# Design review: a nanobody against a DUF222 domain-containing protein

The target was a DUF222 domain-containing protein from Mycobacteriales, possibly a single domain of it.

Target sequence: MTLIMNKQLAWELADQLGADMSDEERTAVFVTLGSGDHTAAIHRLINIATKCRHSLPIGTAKRFHAWAHAHHLQDRYAQILARIEAACITEAGLMHEARDGVRATDL

Starting nanobody, numbered sequentially rather than by an antibody scheme: QVQLVESGGGLVQAGGSLRLSCAASGFVDSINATAWYRQAPGKEREWVAAITSLLGVTRYADSVKGRFTISRDNAKNTVYLQMNSLKPEDTAVYYCNVRIHLRGGGVEEYWGQGTQVTVSA

Computed backbone of the complex, before any changes:
């Protein structure tokens, strides 16, 4: 059960972030997935999301939150999840939103 | 599709308080964050405060920190802005905004029609 949940979440995150990964990041993610270490893959992907200042669709964020809780990792990932959620409101509080073509966080 | 209805605006004397409400309907389960903006006559629309849907992370513009509090009632799909110690410079039309972050990186926004807040000296 835990292995299947890890694999499914890892691939969901990879799909969401696909266009935002560099070739080097993509290779590292796929190597990690191929080794079967889906927890490490999830951590890599979540750090990429935070680095790119991506917020995730709320459904994906909820599934990551539930995954961390189910695996007793909520303390480990609490700050990361808060940063991913904060990206939603940092964009809201800055000029040059993504819908307007220029992100304020790029300044 | 999300519809937003703001309420709670009005006329109040400086030092007074108001509580604004933003009631959301439609596909509310997709909302990532809710924010309040305001626009005074002759000025650009400015961000005031925001709250996230999952963890309730909040942020405030410097001009309102310590005076305004944003909160959320998930059962009612409503976000509130408690405005205390109001000043004449808080006079503006206040707008509710929601953001939905899409698969693949796109963002959708929905806006309410606004509610007038007027703070007299």
């Amino acid at each position: 059960m835990t292995l299947i949940m890890n694999k499914q979440l890892a691939w969901e995150l990879a799909d969401q972030l696909g266009a935002d990964m560099s070739d080097e990041e993509r290779t590292a993610v796929f190597v990690t997935l191929g080794s079967g270490d889906h927890t490490a893959a999830i951590h890599r992907l979540i750090n990429i999301a935070t680095k790119c200042r991506h917020s995730l669709p709320i459904g994906t964020a909820k599934r990551f939150h539930a995954w961390a809780h189910a695996h007793h990792l909520q303390d480990r990932y609490a700050q990361i999840l808060a940063r991913i959620e904060a990206a939603c409101i940092t964009e809201a509080g800055l000029m040059h939103e993504a819908r307007d073509g220029v992100r304020a966080t790029d300044l | 599709q999300v519809q937003l209805v703001e309420s709670g605006g009005g006329l109040v004397q400086a030092g007074g308080s108001l509580r604004l409400s933003c009631a959301a309907s439609g596909f509310v389960d997709s909302i990532n964050a809710t924010a309040w903006y305001r626009q005074a006559p002759g000025k650009e629309r400015e961000w005031v405060a925001a709250i996230t849907s999952l963890l309730g992370v909040t942020r405030y513009a410097d001009s309102v920190k310590g005076r305004f509090t944003i909160s959320r009632d998930n059962a009612k799909n409503t976000v509130y802005l408690q405005m205390n110690s109001l000043k004449p410079e808080d006079t503006a039309v206040y707008y509710c905004n929601v953001r939905i972050h899409l698969r693949g990186g796109g963002v959708e926004e929905y806006w309410g029609q606004g509610t007038q807040v007027t703070v007299s000296a």

All structures and effects on binding described here came from computation, not experiment.

## CDR2 and the neighbouring loops

Round 1 changed the nanobody's isoleucine 31 to alanine in CDR1 and leucine 54 to aspartate in CDR2, and predicted binding ended up far weaker. No reliable pose emerged. Ile31 had only grazed target Ile58, whereas Leu54 had nestled among target Ala61, Lys62, His65, Leu81 and Glu85. A carboxylate beside Glu85 was a plausible cause, though neither mutation was tested alone. The starting design remained the incumbent, the best so far and the basis of each new variant.

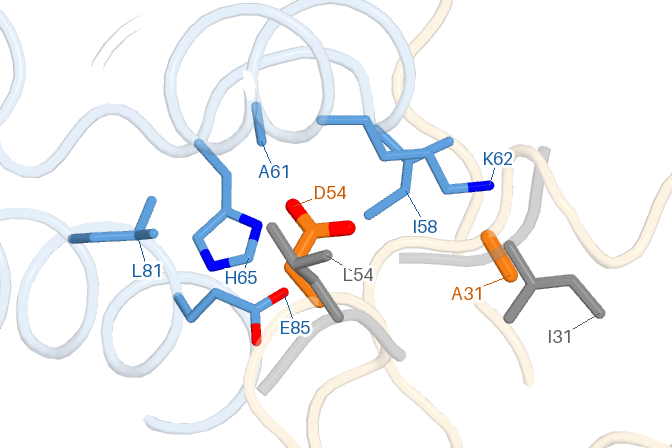
Leucine 54 to aspartate and isoleucine 31 to alanine, overlaid on the earlier pose, with old side chains gray, new ones orange and target residues, including Ile58, Leu81 and Glu85, blue. Throughout, dashed lines are the polar contacts of just the one model drawn; the text follows the consensus of the predictions, so the two can differ.

In round 2, isoleucine 31 to valine with arginine 99 to histidine in CDR3 made little difference to predicted binding. Valine brushed target Ile58 as isoleucine had. Arg99 had lain lightly against target Cys88 and Ala92, while histidine packed against Ala92 and hydrogen-bonded to its backbone. The closer contact brought no evident benefit, and the incumbent stayed.

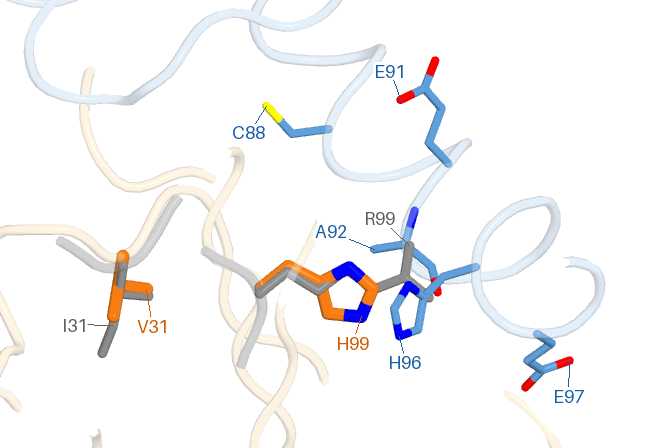
Arginine 99 to histidine and isoleucine 31 to valine, with target Cys88, Glu91 and Ala92.

Round 3, combining serine 30 to asparagine and isoleucine 31 to phenylalanine in CDR1 with leucine 55 to serine in CDR2, was likely a wash and was not kept. Both CDR1 positions still only skimmed target Ile58. Leu55 had rested on target Leu81, Ala82 and Glu85; serine kept the Ala82 contact and the backbone hydrogen bond to Glu85, and added a side-chain bond to that glutamate. The polar gain may have offset the lost packing, although contacts also changed elsewhere.

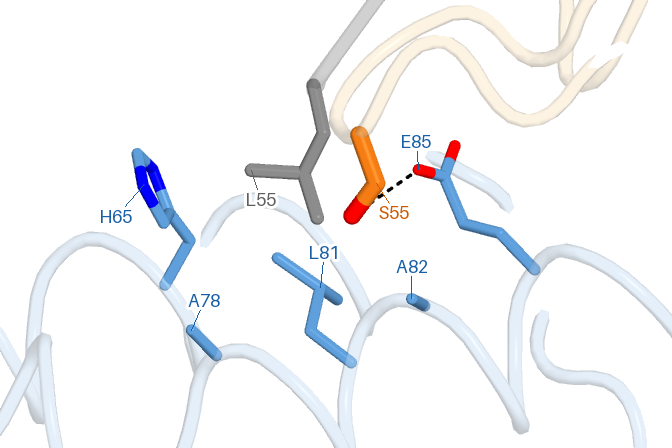
Leucine 55 to serine, with target Leu81, Ala82 and Glu85.

With leucine 54 to isoleucine and, in CDR3, arginine 103 to leucine, round 4 produced a weaker predicted binder. Ile54 kept most of leucine's contacts but exchanged target Leu81 for Ile58. Leu103 still lay against target Gln16 but could not form arginine's salt bridge to Asp15. Either change could have mattered, and both were dropped.

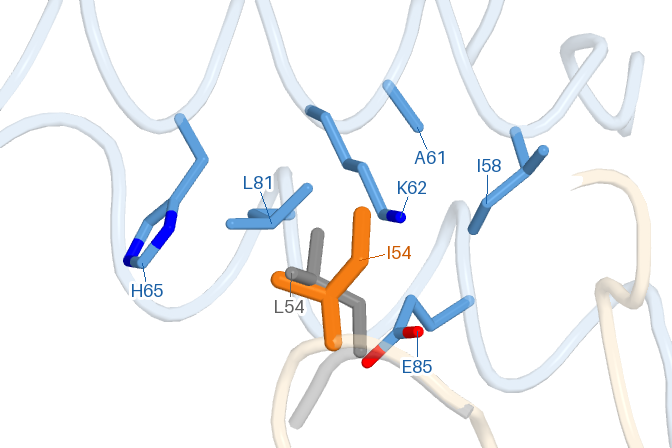
Leucine 54 to isoleucine, with target Ile58, His65, Leu81 and Glu85.

## CDR1 and CDR2 along the target's loop and helix

In round 5, asparagine 32 to glutamine in CDR1 and valine 57 to isoleucine in CDR2 were predicted to weaken binding. Asn32 had hydrogen-bonded to the backbone of target Leu56 and packed against Ile58 and Cys88. Glutamine kept all this, adding a bond to the backbone of target Ile58 and contact with Pro57. Binder Ile57 settled against target Ala82 and Ala86, which valine had scarcely reached. These added contacts did not explain the decline, and the incumbent stood.

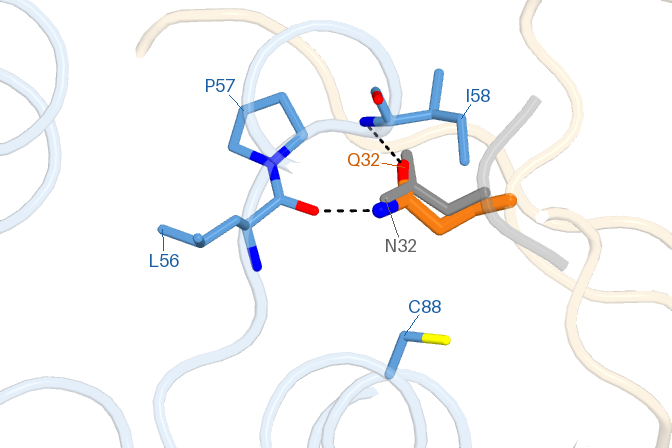
Asparagine 32 to glutamine, with target Leu56, Pro57, Ile58 and Cys88.

Round 6 paired alanine 33 to valine in CDR1 with leucine 55 to asparagine, a likely setback that was not retained. Valine packed against target Cys88, Ile89 and Leu94, where alanine had offered little. Asn55 kept the backbone bond to target Glu85 but lost all of leucine's packing, without the extra hydrogen bond serine had made. That loss may have outweighed any gain at position 33.

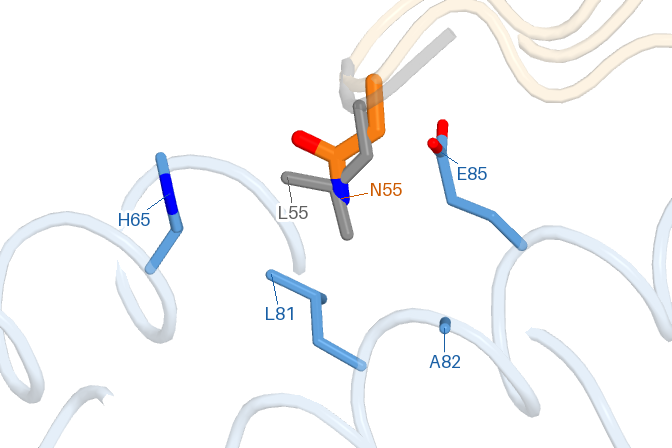
Leucine 55 to asparagine, with target Leu81, Ala82 and Glu85.

Round 7 introduced isoleucine 31 to methionine and, in CDR2, alanine 50 to methionine, and the nanobody came out far weaker in the prediction. It could not be placed with confidence and was discarded. Ile31 had been peripheral, but Ala50 had sat directly against target Ile89, so a long side chain there may have lacked room.

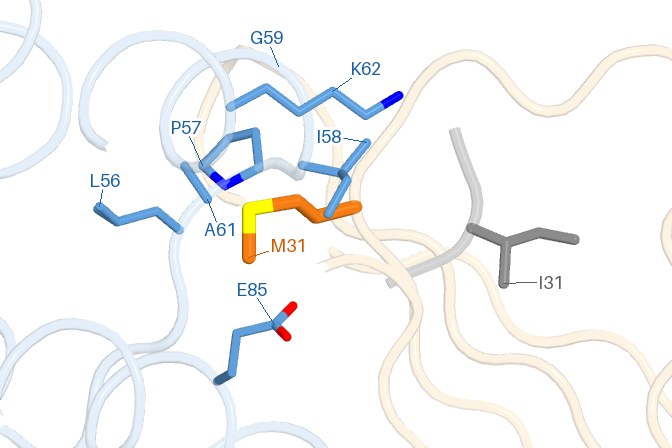
Isoleucine 31 to methionine, overlaid on the earlier pose, with target Pro57, Ile58 and Lys62.

## The base of CDR3 and the interface rim

Round 8 combined isoleucine 51 to tyrosine in CDR2 with arginine 99 to lysine and histidine 101 to glutamate in CDR3; on this prediction, binding would be far weaker. No dependable pose remained, and nothing was kept. Of the original residues, only His101 had been firmly engaged, hydrogen-bonding to target Ser55 and packing against Ser55 and Cys88. Losing its ring may have hurt, or the bulky tyrosine may have distorted CDR2.

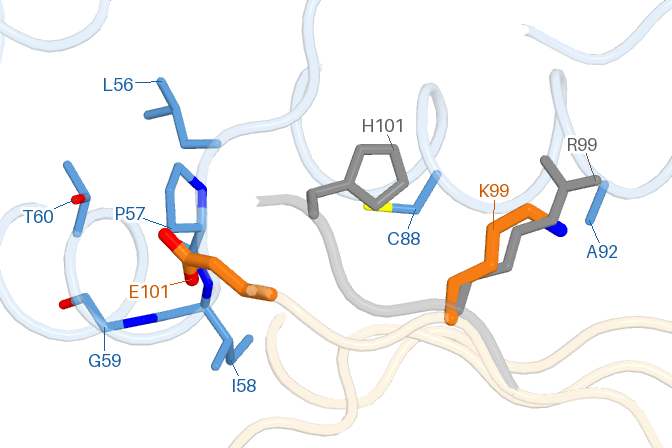
Arginine 99 to lysine and histidine 101 to glutamate, overlaid on the earlier pose, with target Leu56, Cys88 and Ala92.

Isoleucine 31 to asparagine with arginine 99 to tryptophan, in round 9, was likely a large setback and was rejected. The binding geometry became uncertain. Both original residues had touched the target only lightly, so their contacts did not account for a decline of this size.

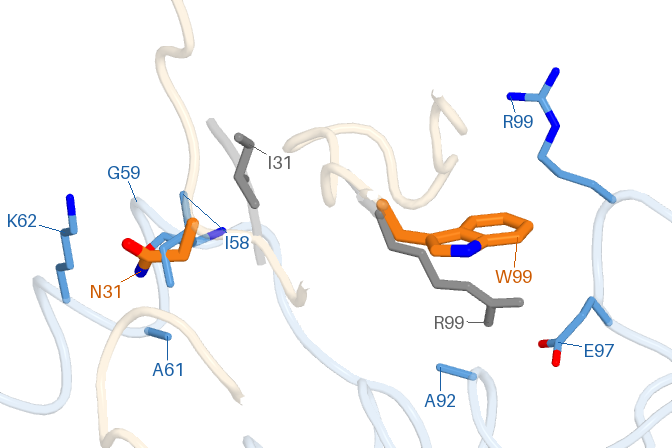
Binder arginine 99 to tryptophan and isoleucine 31 to asparagine, overlaid on the earlier pose, with target Ile58, Lys62, Ala92 and Glu97.

Round 10 changed aspartate 29 to glycine in CDR1, asparagine 32 to serine and leucine 55 to lysine, leaving a far weaker predicted binder. It had no trustworthy pose and was set aside. Asp29 had merely grazed target Ile58 and Lys62, but the other two had made firm contacts. Serine may have been too short to reach the backbone of target Leu56, and lysine may have fitted poorly against Leu81 and Ala82.

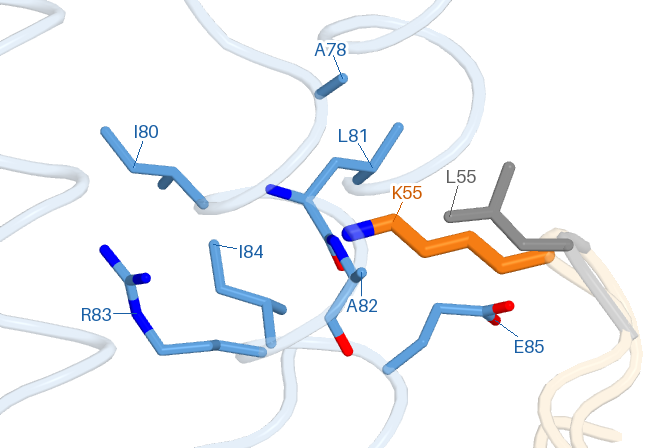
Leucine 55 to lysine, overlaid on the earlier pose, with target Leu81, Ala82, Arg83 and Glu85.

In round 11, aspartate 29 to leucine and isoleucine 51 to proline were predicted to make binding far weaker. Again no pose was reliable, although neither original residue had made much contact. Proline removes a backbone hydrogen-bond donor and might have disturbed the strand leading into the CDR2 turn. The starting design was still the incumbent.

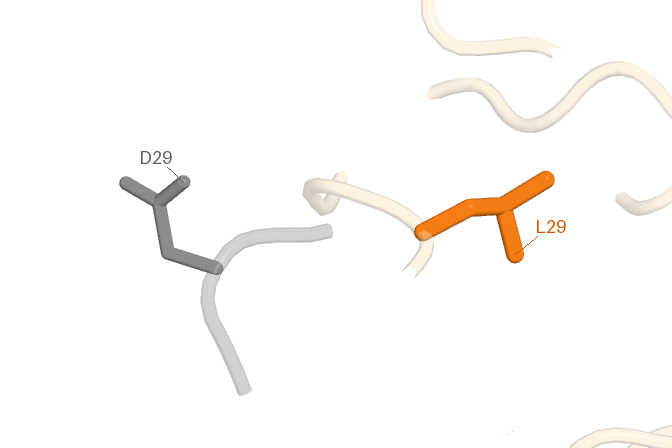
Aspartate 29 to leucine, overlaid on the earlier pose, with no target residue near enough to be drawn.

## The target helix around Glu85 and Ile89

Round 12, alanine 33 to leucine with valine 57 to isoleucine, was likely an improvement, and the pair formed the new incumbent. Leu33 turned glancing contacts with target Cys88 and Ile89 into packing, and Ile57 did the same at target Ala82. Binder Ser53, Arg59 and His101 gained contacts with target Ile58, Met95 and Glu91, respectively, while binder Ala50 lost its packing against Ile89 and Leu54 its packing against Glu85. Larger aliphatic side chains plausibly covered the helix's nonpolar surface better. Ile57 had also appeared in unsuccessful round 5, so it did not guarantee a gain.

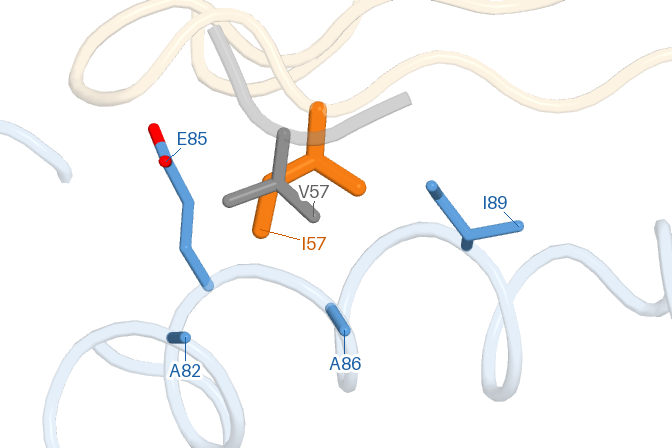
Valine 57 to isoleucine, with target Ala82, Glu85, Ala86 and Ile89.

Round 13 put threonine 52 to isoleucine and glycine 56 to serine into CDR2, and modelled binding ended up far weaker than the new incumbent's. The variant lacked a credible pose and was dropped. Thr52 had hydrogen-bonded to target Glu85 while packing against it and Ile89, and isoleucine had no hydroxyl to continue that bond. Gly56 had hardly met the target, but its flexibility may have helped the loop turn.

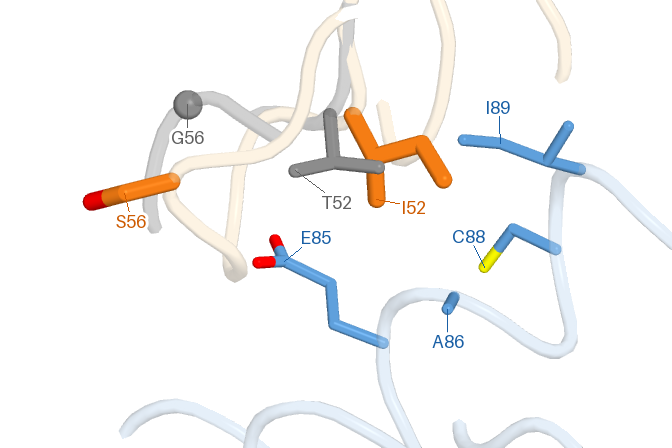
Threonine 52 to isoleucine and glycine 56 to serine, overlaid on the earlier pose, with target Glu85 and Ile89.

For round 14, the prediction was that aspartate 29 to glycine, threonine 52 to glycine and arginine 103 to asparagine would greatly weaken binding. The pose was unresolved, and the incumbent held. The mutations removed both the hydroxyl that had bonded to target Glu85 and the charge that had paired with target Asp15. A second failure without Thr52 suggested that it mattered, though it was never changed alone.

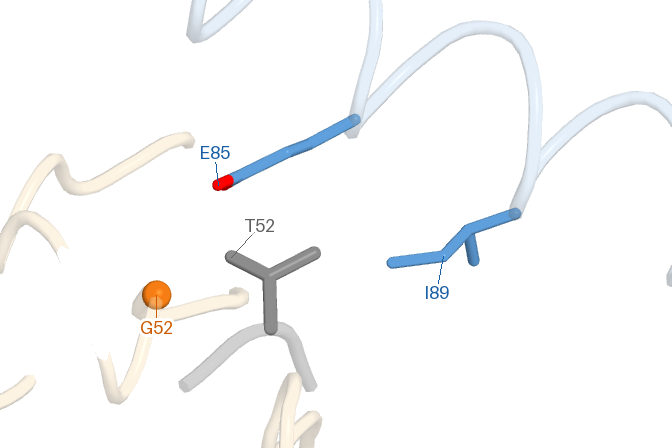
Threonine 52 to glycine, with target Glu85 and Ile89.

## CDR3 near target Gln16 and His54

Round 15 combined valine 28 to threonine in CDR1 with arginine 103 to glycine and glycine 106 to arginine in CDR3. This was likely an improvement, and all three passed into the incumbent. Positions 28 and 106 made no steady target contact before or after, and Gly103 gave up the salt bridge to target Asp15, only brushing Gln16 and Pro57.

The gains appeared nearby. Binder Gly104 formed a backbone-to-backbone hydrogen bond with target Gln16, and binder His101 packed against target His54 and moved its hydrogen bond from the side chain of Ser55 to the backbone. Binder Arg59 lost contact with target Met95. Relocating a glycine may have let CDR3 settle more favorably, but no single mutation could be credited.

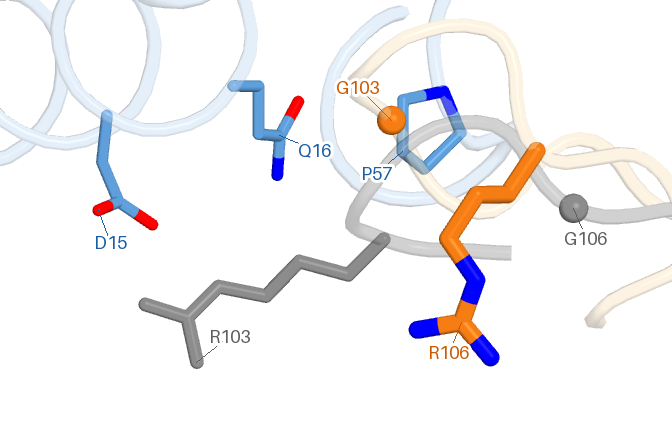
Arginine 103 to glycine and glycine 106 to arginine, with target Asp15, Gln16 and Pro57.

Round 16 returned leucine 33 to alanine and glycine 103 to arginine, and changed glycine 105 to tyrosine in CDR3, yielding a weaker predicted binder that was not kept. Arg103 regained the salt bridge to target Asp15, and Tyr105 hydrogen-bonded to target Asp20 and packed against Asp20 and His54, where glycine had only skimmed His54. However, Ala33 scarcely reached target Cys88 and Ile89, and the pose shifted. Binder Arg99 lost the salt bridge to target Glu91 and the packing against Ala92 that it had in the incumbent, and binder His101 left target His54. The new polar contacts apparently did not cover these losses.

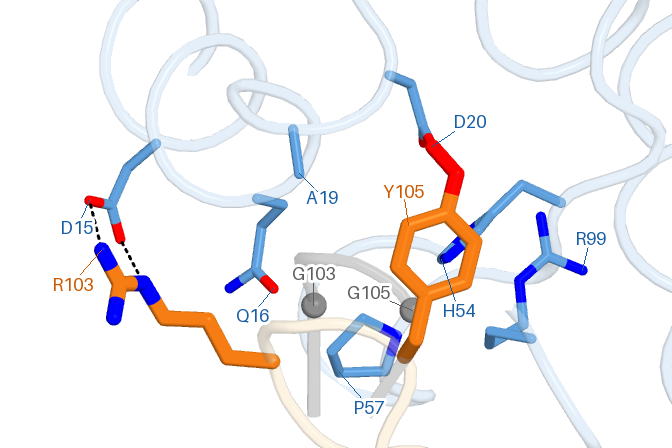
Glycine 105 to tyrosine and glycine 103 to arginine, with target Asp15, Gln16, Asp20 and His54.

In round 17, leucine 33 to alanine with histidine 101 to arginine was expected to weaken binding, leaving the incumbent in place. Arg101 formed a salt bridge with target Glu91, hydrogen-bonded to His54 and lay along the loop from His54 to Pro57, but lost histidine's contact with Cys88 and bond to Ser55. The pose shifted again, binder Arg99 lost its hold on target Glu91 and Ala92, and binder Gly104 lost its bond to target Gln16. Both reversions to Ala33 had thus come with a shifted pose, suggesting, without isolating the effect, that leucine helped seat the nanobody.

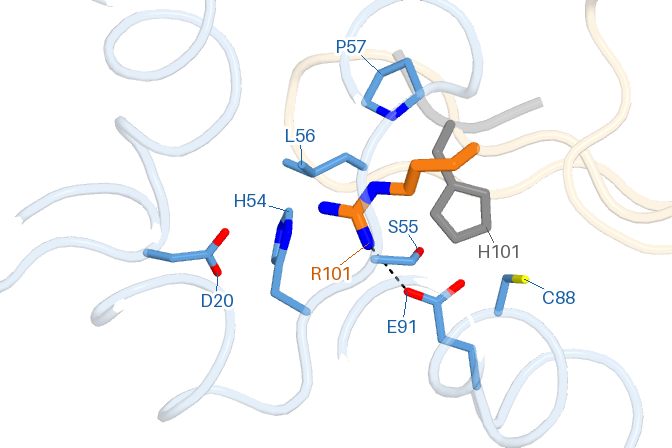
Histidine 101 to arginine, with target His54, Ser55, Cys88 and Glu91.

## The interface as a whole

The best design came from round 15 and was predicted to bind far better than the start, with a confidently modelled interface. It carried valine 28 to threonine, alanine 33 to leucine, valine 57 to isoleucine, arginine 103 to glycine and glycine 106 to arginine.

Final sequence: QVQLVESGGGLVQAGGSLRLSCAASGFTDSINLTAWYRQAPGKEREWVAAITSLLGITRYADSVKGRFTISRDNAKNTVYLQMNSLKPEDTAVYYCNVRIHLGGGRVEEYWGQGTQVTVSA

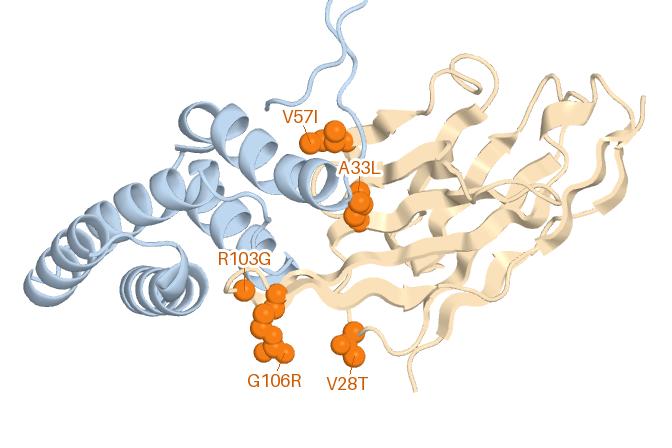
The final complex, with the target pale blue, the binder pale orange and the side chains that differ from the start as orange spheres.

The predictions favored aliphatic cover along the target helix from Leu81 to Ile89, with binder Leu33 against Cys88 and Ile89, Ile57 against Ala82, and Leu54 between Leu81 and the neighbouring helix. They also favored surrounding target Glu85 with hydrogen-bond donors: the hydroxyl of binder Thr52 and the backbones of Ser53, Leu54 and Leu55. Position 55 suited leucine, though serine was tolerated in one combination.

Along the target's loop from His54 to Leu56, the preferred design used binder Asn32 and His101 as polar side chains that bonded to the backbone. In CDR3, it paired Arg99 with target Glu91 and had glycines at 103 and 104 beside target Gln16.

The predictions disfavored combinations that put charge at binder positions 54 or 55, removed the hydroxyl at 52, replaced Asn32, Ile51 or His101, shrank Leu33, or introduced methionine at 50 or tryptophan at 99. Every round changed several residues, so these preferences remained inferences. Overall, the predictions favored preserving the helix packing and backbone hydrogen bonds over adding salt bridges at the rim.